# Side-chain edits in a minibinder against Rpo4

The target was DNA-directed RNA polymerase subunit Rpo4, from the TACK group.

Target sequence: MKILKLKEVTLPTVKELLEERQQRAPLEPYQSSALHHASRFAKLPPDKAESLVKELVESFKMSRATAIQIANTMPSSIPELRTILARETKVFLTEDLEKMLNIIASYST

Starting binder sequence: SIEENVEYPDGDSFEEADQIVEDFLRDNPSGRISSIRFFLGIVEDDDGNERPRILFIIRIEYIEGGRPRIVNHNFPIFTDLDYDDPLRRLQ

Structure prediction before any mutation:
């Protein structure tokens, strides 16, 4: 078995893919557990979550992994956002964080 | 520097994944789970057929021989996804 291509995805996308699969046949127990997890914690529709990820990566040059963490958790405060950004090598100014929060908030409506 | 290892355990059940991680943490008491991440992948089986799969990765940070190390455990979720839809998401 060989992995040819790999792309990290948001929790809303996992939810959507497993819901589509479930419509064709019952899920295996592990697939059901993944759907249950994704359904509990997904905060955005999958297209909005992916658009937010792309905008954050493009606008702030953060890693896709960090942008996915933002889209999955939807932080609403600078301290929450700093915790998520702590593993980035780039330093973000407070004004950058405020811009990020404004963008994040614009996706939650 | 931190050394990263990726493991592809055999199995597609949550109980197998939990046991593998539990055994690793038992053998490496300094370890902690630092992230759980989800991926959409195209996987070629032994017959050469390409199949979309959802994979999740549990990242564990631990100390071995006094040095920090990272291991990622990949747990494939077998899915019969529609071939066209997952491929579009990988583009």
């Amino acid at each position: 078995m060989k992995i040819l291509k790999l792309k990290e995805v948001t929790l809303p996308t996992v939810k959507e893919l497993l819901e589509e699969r479930q419509q064709r046949a019952p899920l295996e127990p592990y697939q059901s557990s993944a759907l249950h997890h994704a359904s509990r914690f997904a905060k955005l529709p999958p297209d909005k979550a992916e658009s937010l990820v792309k905008e954050l990566v493009e606008s702030f040059k953060m890693s896709r992994a960090t942008a996915i963490q933002i889209a999955n958790t939807m932080p609403s405060s600078i301290p929450e956002l700093r915790t998520i950004l702590a593993r980035e090598t780039k330093v973000f100014l407070t004004e950058d964080l405020e811009k990020m929060l404004n963008i994040i908030a614009s996706y939650s409506t | 520097s931190i050394e990263e290892n990726v493991e592809y355990p055999d199995g597609d059940s949550f109980e197998e994944a939990d046991q593998i991680v539990e055994d690793f943490l038992r053998d490496n008491p300094s370890g902690r789970i630092s992230s759980i991440r989800f991926f959409l992948g195209i996987v070629e089986d032994d017959d050469g057929n390409e199949r979309p799969r959802i994979l999740f990765i549990i990242r564990i940070e631990y100390i071995e021989g006094g040095r920090p190390r990272i291991v990622n455990h990949n747990f494939p979720i077998f899915t019969d996804l529609d071939y066209d839809d997952p491929l579009r998401r990988l583009q």

All structures and binding outcomes described here were predicted by computation rather than measured.

## The pairing strand and nearby polar contacts

The first candidate changed Arg37 to Ala in the binder's second strand, which paired with a strand of the target. In the prediction, this variant behaved as an improved binder. Arg37 had formed a salt bridge with target Glu8, whereas alanine simply rested against that residue. Elsewhere, binder Tyr8 gained contact with target Met1, and binder Phe14 with target Ser33 and Ala34. A smaller side chain may have let the proteins settle together more comfortably. The candidate became the template, the best design so far and the basis for further edits.

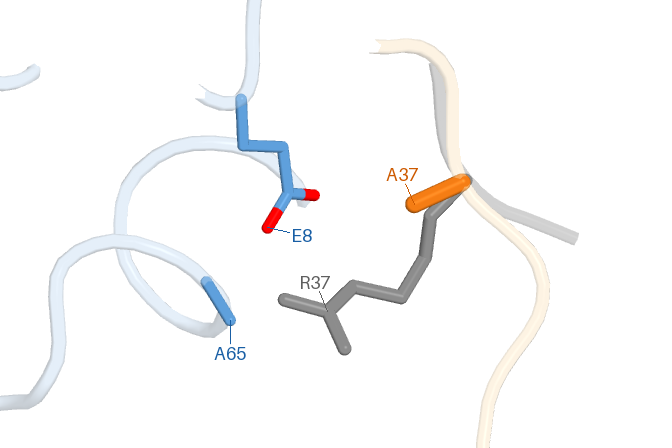
Arg37 to Ala near target Glu8 and Ala65, with the old side chain in gray, the new one in orange and target residues in blue. Only one of the repeated predictions is pictured each time, with dashes for its possible hydrogen bonds; the text follows the consensus of the predictions, so the two can differ.

The next candidate combined Ala17 to Met, in the first helix, with Asp80 to Lys, in a loop. Placed in the template, the pair seemed unfavorable to predicted binding. Position 17 only grazed target Tyr30 with either side chain. Asp80 had lain against target Arg21 and formed a salt bridge with it, while lysine made just a backbone hydrogen bond. Reversing a charge beside an arginine was a plausible cause, although neither edit was tested alone.

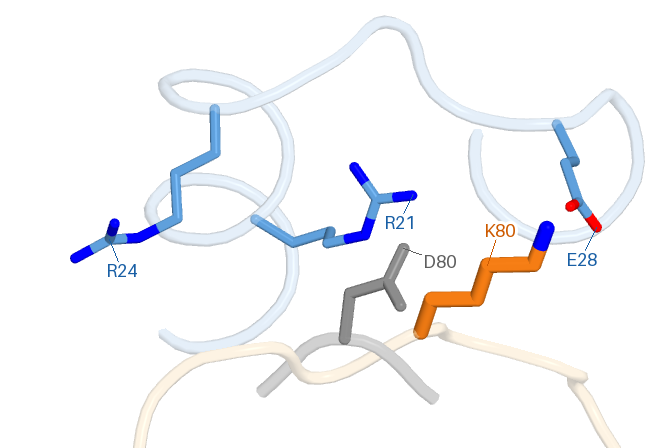
Asp80 to Lys, with target Arg21, Arg24 and Glu28.

Ser34 to Asn together with Ala37 to Asn, both in the second strand, was a large loss for modelled binding. Position 34 stayed at the fringe of target Arg87. Asn37 added a hydrogen bond to target Glu8, but binder Phe75 lost its packing against target Tyr30, and binder Phe78 against target Leu18. The new polar contact apparently could not make up for poorer hydrophobic packing elsewhere.

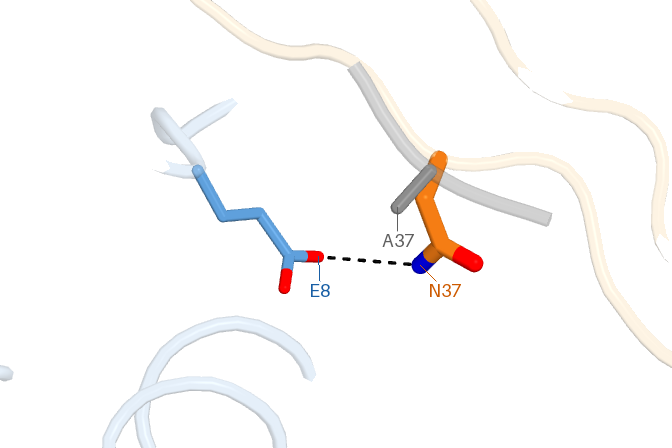
Ala37 to Asn beside target Glu8.

Given Glu44 to Tyr, farther along the same strand, the variant was expected to fall short of the template in binding. Both residues made a backbone hydrogen bond with target Lys2 and lay against target Leu4, so the ring added no new partner. Farther away, binder Phe78 and Asp80 lost their packing against target Leu18 and Arg21, respectively, suggesting a shift in how the binder sat.

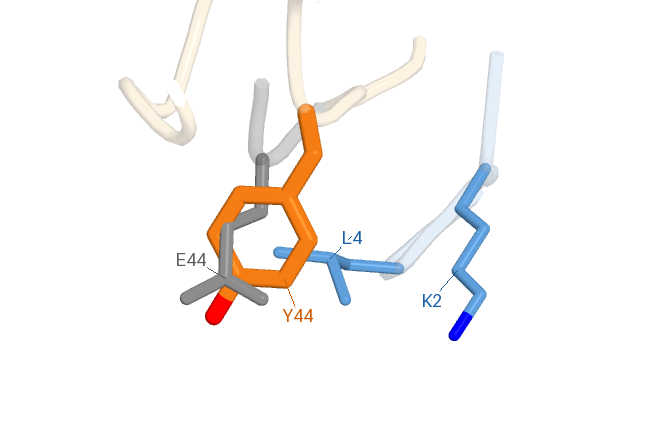
Glu44 to Tyr, with target Lys2 and Leu4.

## The binder's helices and neighboring strands

Ile57 to Phe, in the third strand, was assessed with Arg89 to Val, in the second helix, and the computed verdict was detrimental. Ile57 had touched target Leu6, but phenylalanine found no stable partner. Arg89 had done double duty, packing against target Thr13 and Leu17 while pairing its charge with target Glu16. Valine retained only the backbone hydrogen bond to target Lys7. Either edit could have contributed to the decline.

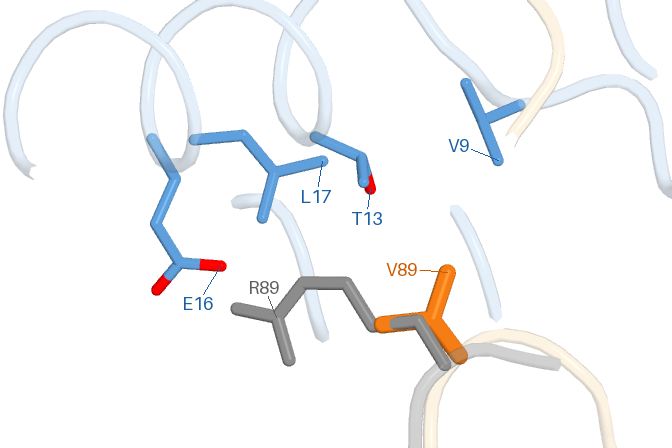
Arg89 to Val, with target Val9, Thr13, Glu16 and Leu17.

The Phe14 to Glu variant was predicted to lose affinity. From the binder's first helix, the phenyl ring had spread across target Tyr30, Ser33, Ala34 and His37, whereas glutamate reached only Tyr30. Binder Phe75 and Ile77 also lost contacts with this patch. In this template, a charged side chain appeared to be a poor substitute for the ring's broad packing surface.

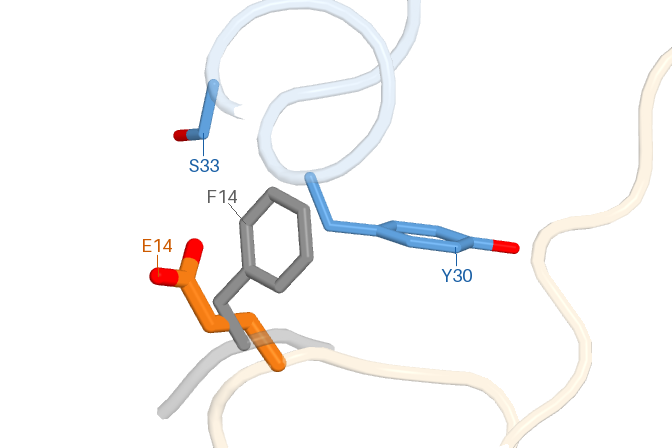
Phe14 to Glu near target Tyr30 and Ser33, with the old binder laid onto the new pose.

The variant carrying Phe14 to Tyr and Arg89 to Leu behaved in the model as a severely compromised binder. Tyr14 kept only target Ser33 among the ring's former partners. Leu89 preserved the backbone bond to target Lys7 and the packing against target Leu17, but could not form the salt bridge with target Glu16. The bridge from binder Asp80 to target Arg21 disappeared as well. The cost could not be divided between the edits, and the template still differed from the start only by Ala37.

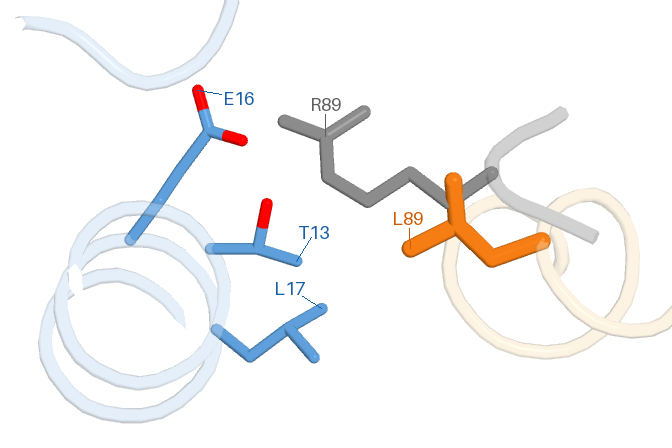
Arg89 to Leu, with target Thr13, Glu16 and Leu17.

Phe38 to Trp, in the second strand, was then combined with Phe78 to Leu, in the fourth. Placed in the template, they seemed favorable to predicted binding. Trp38 kept the backbone pairing with target Val9 and the packing against target Leu11 and Val14, while exchanging target His37 for Ala34. Leu78 held on to target Leu18 and Arg21 but let go of Gln31. A larger ring at one site and a smaller aliphatic group at the other may have fitted the target's helices better. Both edits entered the template.

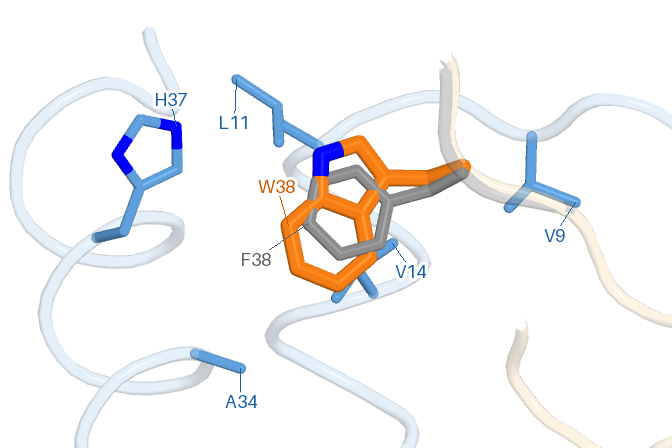
Phe38 to Trp among target Val9, Leu11, Val14, Ala34 and His37.

Ala37 to Arg, which restored the starting residue, was a loss for computed binding. The salt bridge with target Glu8 returned, and no other contact changed, so the contacts alone did not explain the result. It nevertheless agreed with the first candidate. An exposed salt bridge may not repay the cost of immobilizing a long side chain and stripping water from its charge.

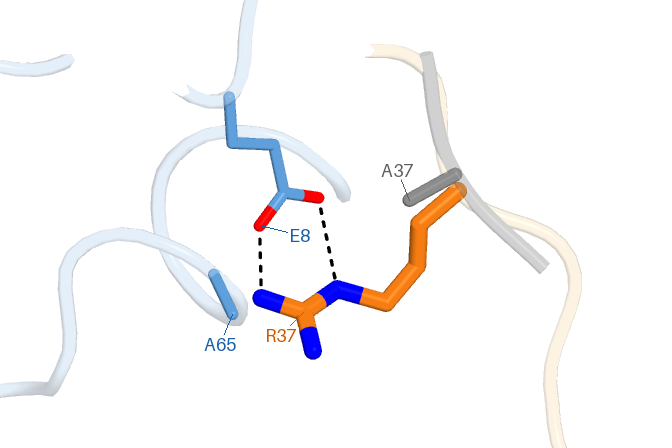
Ala37 to Arg, with target Glu8 and Ala65.

Given Arg89 to Asn, the candidate was expected to bind less well than the template. Here arginine had formed salt bridges with target Glu16 and Glu20 and lain against target Leu17. Asparagine kept only the backbone bond to target Lys7. This edit isolated position 89 and, in line with the valine and leucine candidates, suggested that the acidic face of the target helix called for a long, positively charged side chain.

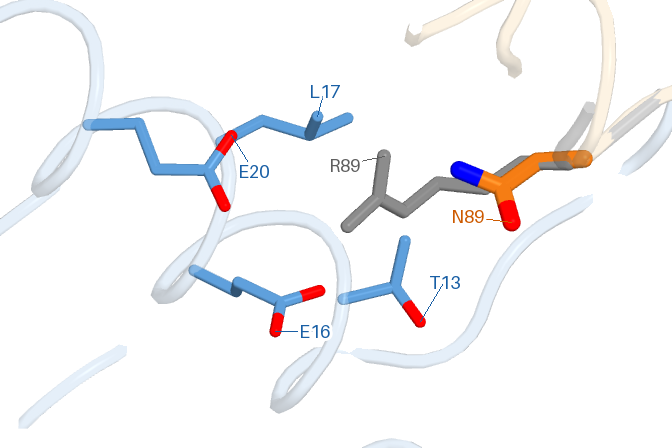
Arg89 to Asn, with target Thr13, Glu16, Leu17 and Glu20.

## The fourth strand and the target's helical face

When Ile77 to Arg was assessed, the predicted effect was detrimental. Isoleucine had nestled against target Gln31 and made a backbone hydrogen bond to it, whereas arginine held no lasting contact with the target. Its neighbor Leu78 also came away from target Leu18 and Arg21. A long, charged residue seemed to unseat this hydrophobic stretch of the fourth strand.

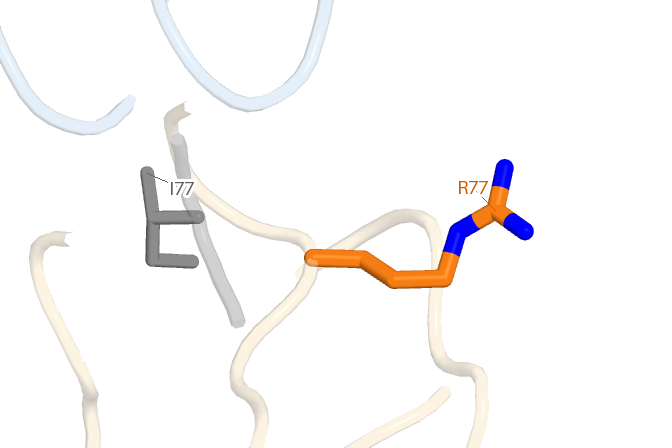
Ile77 to Arg, with the old binder laid onto the new pose and no target residue close enough to draw.

The Leu78 to Val variant lost affinity in the prediction. Valine still touched target Leu18 and Arg21 and even added target Gln31, so the list of partners offered no explanation. Its shorter, beta-branched side chain may have met the same surface less snugly than leucine did.

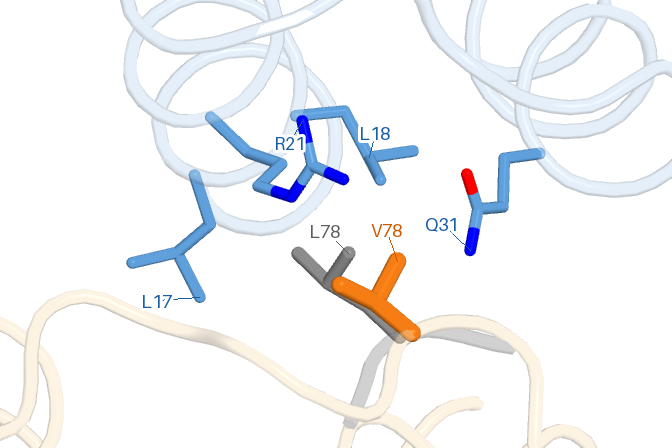
Leu78 to Val, with target Leu17, Leu18, Arg21 and Gln31.

The candidate combining Phe14 to Arg with Ile57 to Tyr behaved as a much poorer binder in the model. Arg14 touched target Tyr30 in place of Ser33 and Ala34, while Tyr57 only skimmed target Ile3 and Leu6. The backbone hydrogen bond to target Gln31 passed from binder Ile77 to Leu78, which lost its packing against target Leu18 and Arg21. The fourth strand thus appeared to have slipped, although which edit moved it remained unresolved.

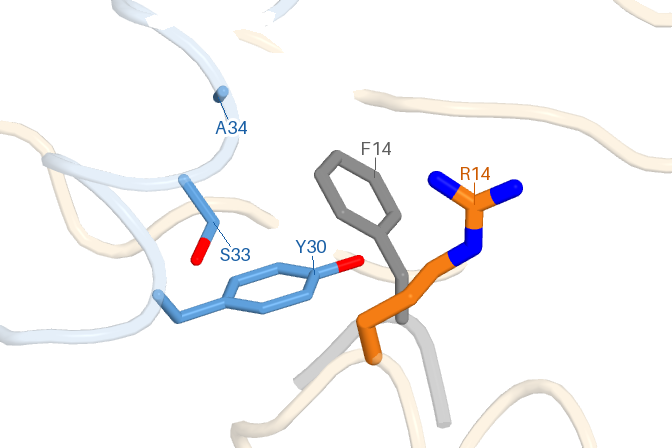
Phe14 to Arg, with target Tyr30, Ser33 and Ala34.

Leu78 to Met, when placed in the template, seemed unfavorable to modelled binding. Methionine gave up the packing against target Leu18 and Arg21 and took over the backbone bond to target Gln31 from binder Ile77. Like valine, it was hydrophobic yet fell short of leucine, which suggested that shape mattered at this site as well as nonpolar character.

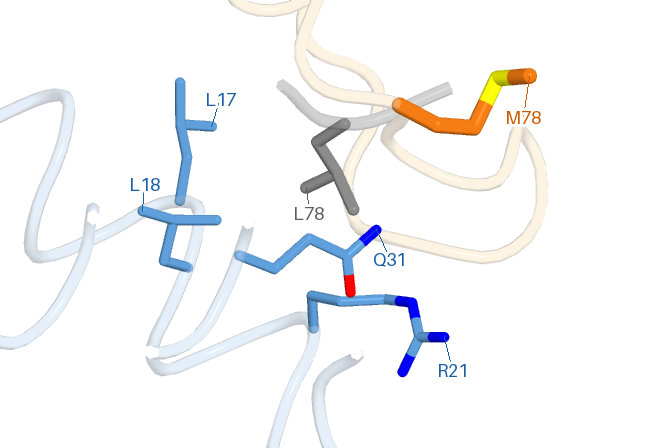
Leu78 to Met, with target Leu17, Leu18, Arg21 and Gln31.

## The rim and the adjoining hydrophobic patches

Asp12 to Leu, in the loop before the binder's first helix, was a gain for predicted binding. Neither side chain did more than brush target Tyr30. Elsewhere, binder Arg53 replaced Tyr8 against target Met1, and binder Glu44 lost a salt bridge with target Lys2. These changes did not readily account for the gain, which may have come indirectly from the loop's altered charge or conformation. Leu12 was carried forward.

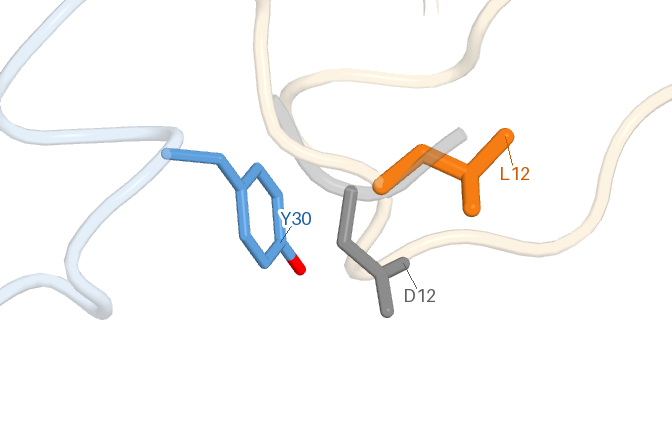
Asp12 to Leu near target Tyr30.

Given Ile57 to Arg, the variant was expected to roughly equal the template in binding. Isoleucine had been only marginally in touch with target Leu6, and arginine was similarly loose against target Ile3 and Leu6. Binder Tyr83 gained contacts with target Leu17 and Glu20, while binder Arg89 lost its backbone bond to target Lys7. Such distant changes may have offset one another. The template kept Ile57.

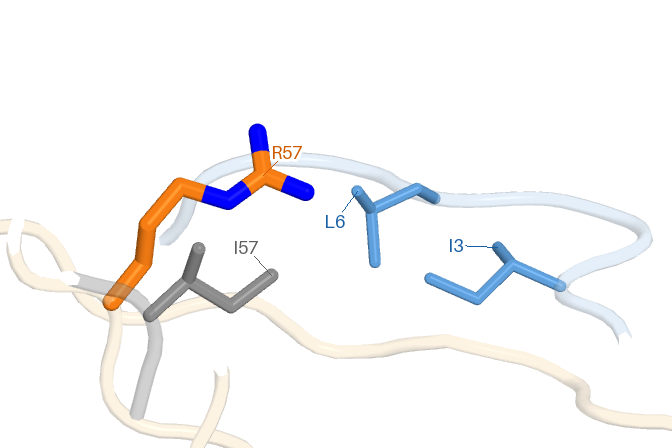
Ile57 to Arg, with target Ile3 and Leu6.

Glu7 to Val, in the first strand, was assessed with Phe14 to Glu, and the computed verdict was beneficial. Glu7 had hardly reached target Ile3, whereas valine packed against both Met1 and Ile3, a good chemical match for these nonpolar target residues. Glu14 traded the ring's packing on target Ser33 and Ala34 for contact with Tyr30 and a hydrogen bond to Ser33. Binder Ala17 and Ile77 also closed in on target Tyr30.

Phe14 to Glu alone had been unfavorable in an earlier template, where it made no such hydrogen bond. Val7 may have outweighed a continuing cost, or the changed surroundings may have suited glutamate better. The comparison could not distinguish these readings, and both edits joined the template.

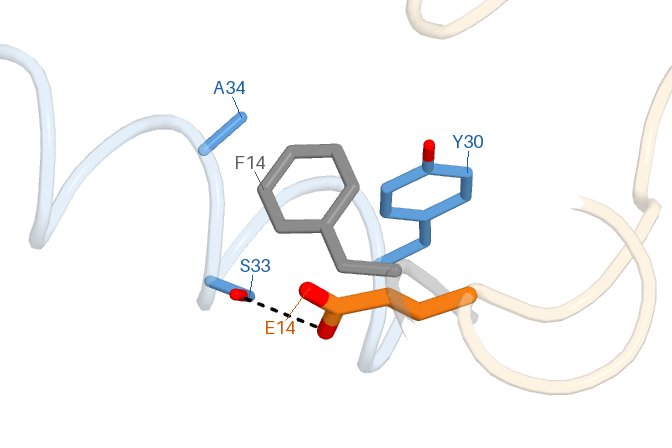
Phe14 to Glu, with target Tyr30, Ser33 and Ala34.

The Leu78 to Phe variant, a return to the starting residue, was predicted to lose affinity. Phenylalanine made a backbone hydrogen bond to target Gln31 but lacked leucine's packing against target Leu18 and Arg21. The ring had reached those residues in earlier templates, so its fit seemed to depend on its surroundings. This single edit supported leucine at position 78, while leaving the separate contribution of binder Trp38 unknown.

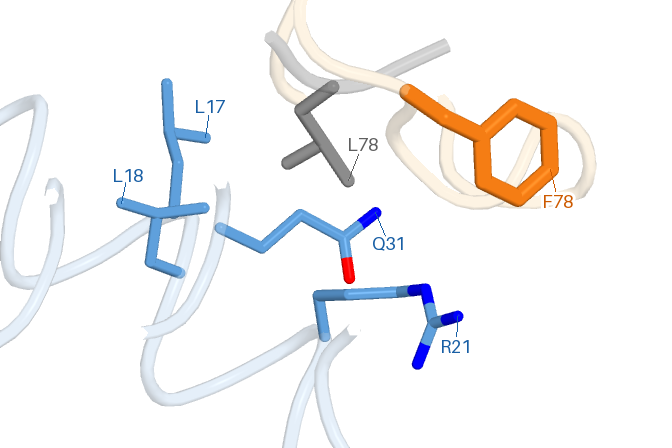
Leu78 to Phe, with target Leu17, Leu18, Arg21 and Gln31.

The variant with Pro86 to Val, in the second helix, behaved as an improved binder in the prediction. Neither residue made sustained contact with the target, but the adjacent binder residue Leu87 now packed against target Lys5. Proline restricts the backbone, and replacing it may have let the helix adjust toward the target. Val86 was retained.

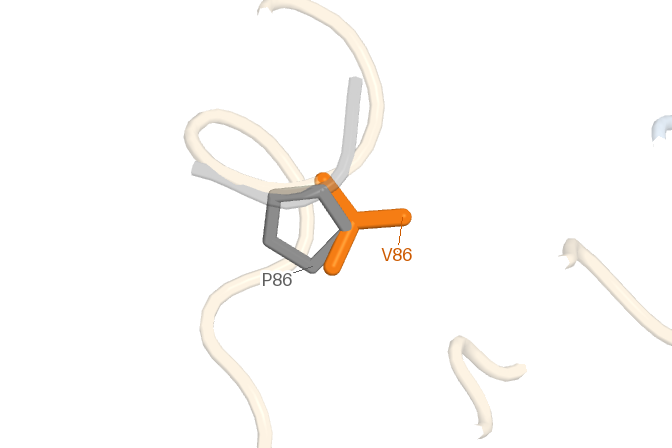
Pro86 to Val, with no target residue near enough to be shown.

## The whole interface

This last candidate was the best overall. It was predicted to bind far better than the starting design, and its interface was modelled with confidence. It carried Glu7 to Val, Asp12 to Leu, Phe14 to Glu, Arg37 to Ala, Phe38 to Trp, Phe78 to Leu and Pro86 to Val.

Final binder sequence: SIEENVVYPDGLSEEEADQIVEDFLRDNPSGRISSIAWFLGIVEDDDGNERPRILFIIRIEYIEGGRPRIVNHNFPILTDLDYDDVLRRLQ

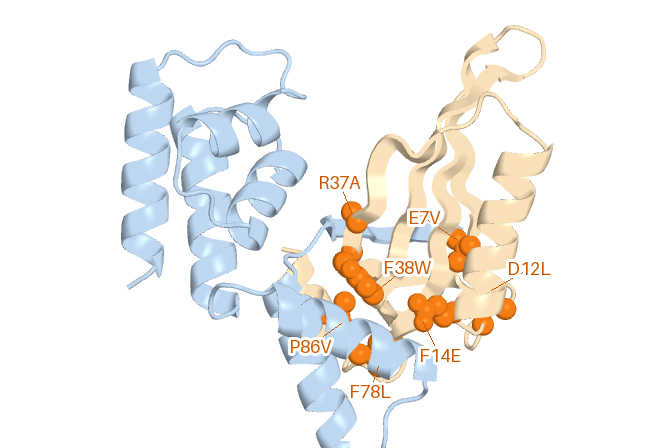
The final complex, with the target in pale blue, the binder in pale orange and the side chains that differ from the start as orange spheres.

The predictions favored a binder built on strand pairing, with the backbones of Trp38, Leu40, Ile42 and Glu44 hydrogen-bonded along the target from Val9 back to Lys2. Nonpolar side chains covered this seam: binder Phe39 lay over target Leu6 to Glu8, binder Ile42 over target Leu4 and Lys5, and binder Val7 over target Met1 and Ile3. Against the target's helices, the favored arrangement had an aromatic residue at binder position 38, isoleucine at 77 and leucine at 78, where valine, methionine and phenylalanine each did worse.

Charge was favored at particular sites, most clearly binder Arg89 opposite target Glu16 and, less certainly, binder Asp80 opposite target Arg21 and Arg24. At binder position 37, the predictions preferred a small alanine even to a salt-bridging arginine. Leu12 and Val86 helped the binder with little or no direct contact, while its Glu14 was supported only in company with Val7. The edits to avoid, on these predictions, were those that shortened and neutralized binder position 89, put arginine at 77 or tyrosine at 44, or drew the fourth strand away from target Leu18 and Arg21.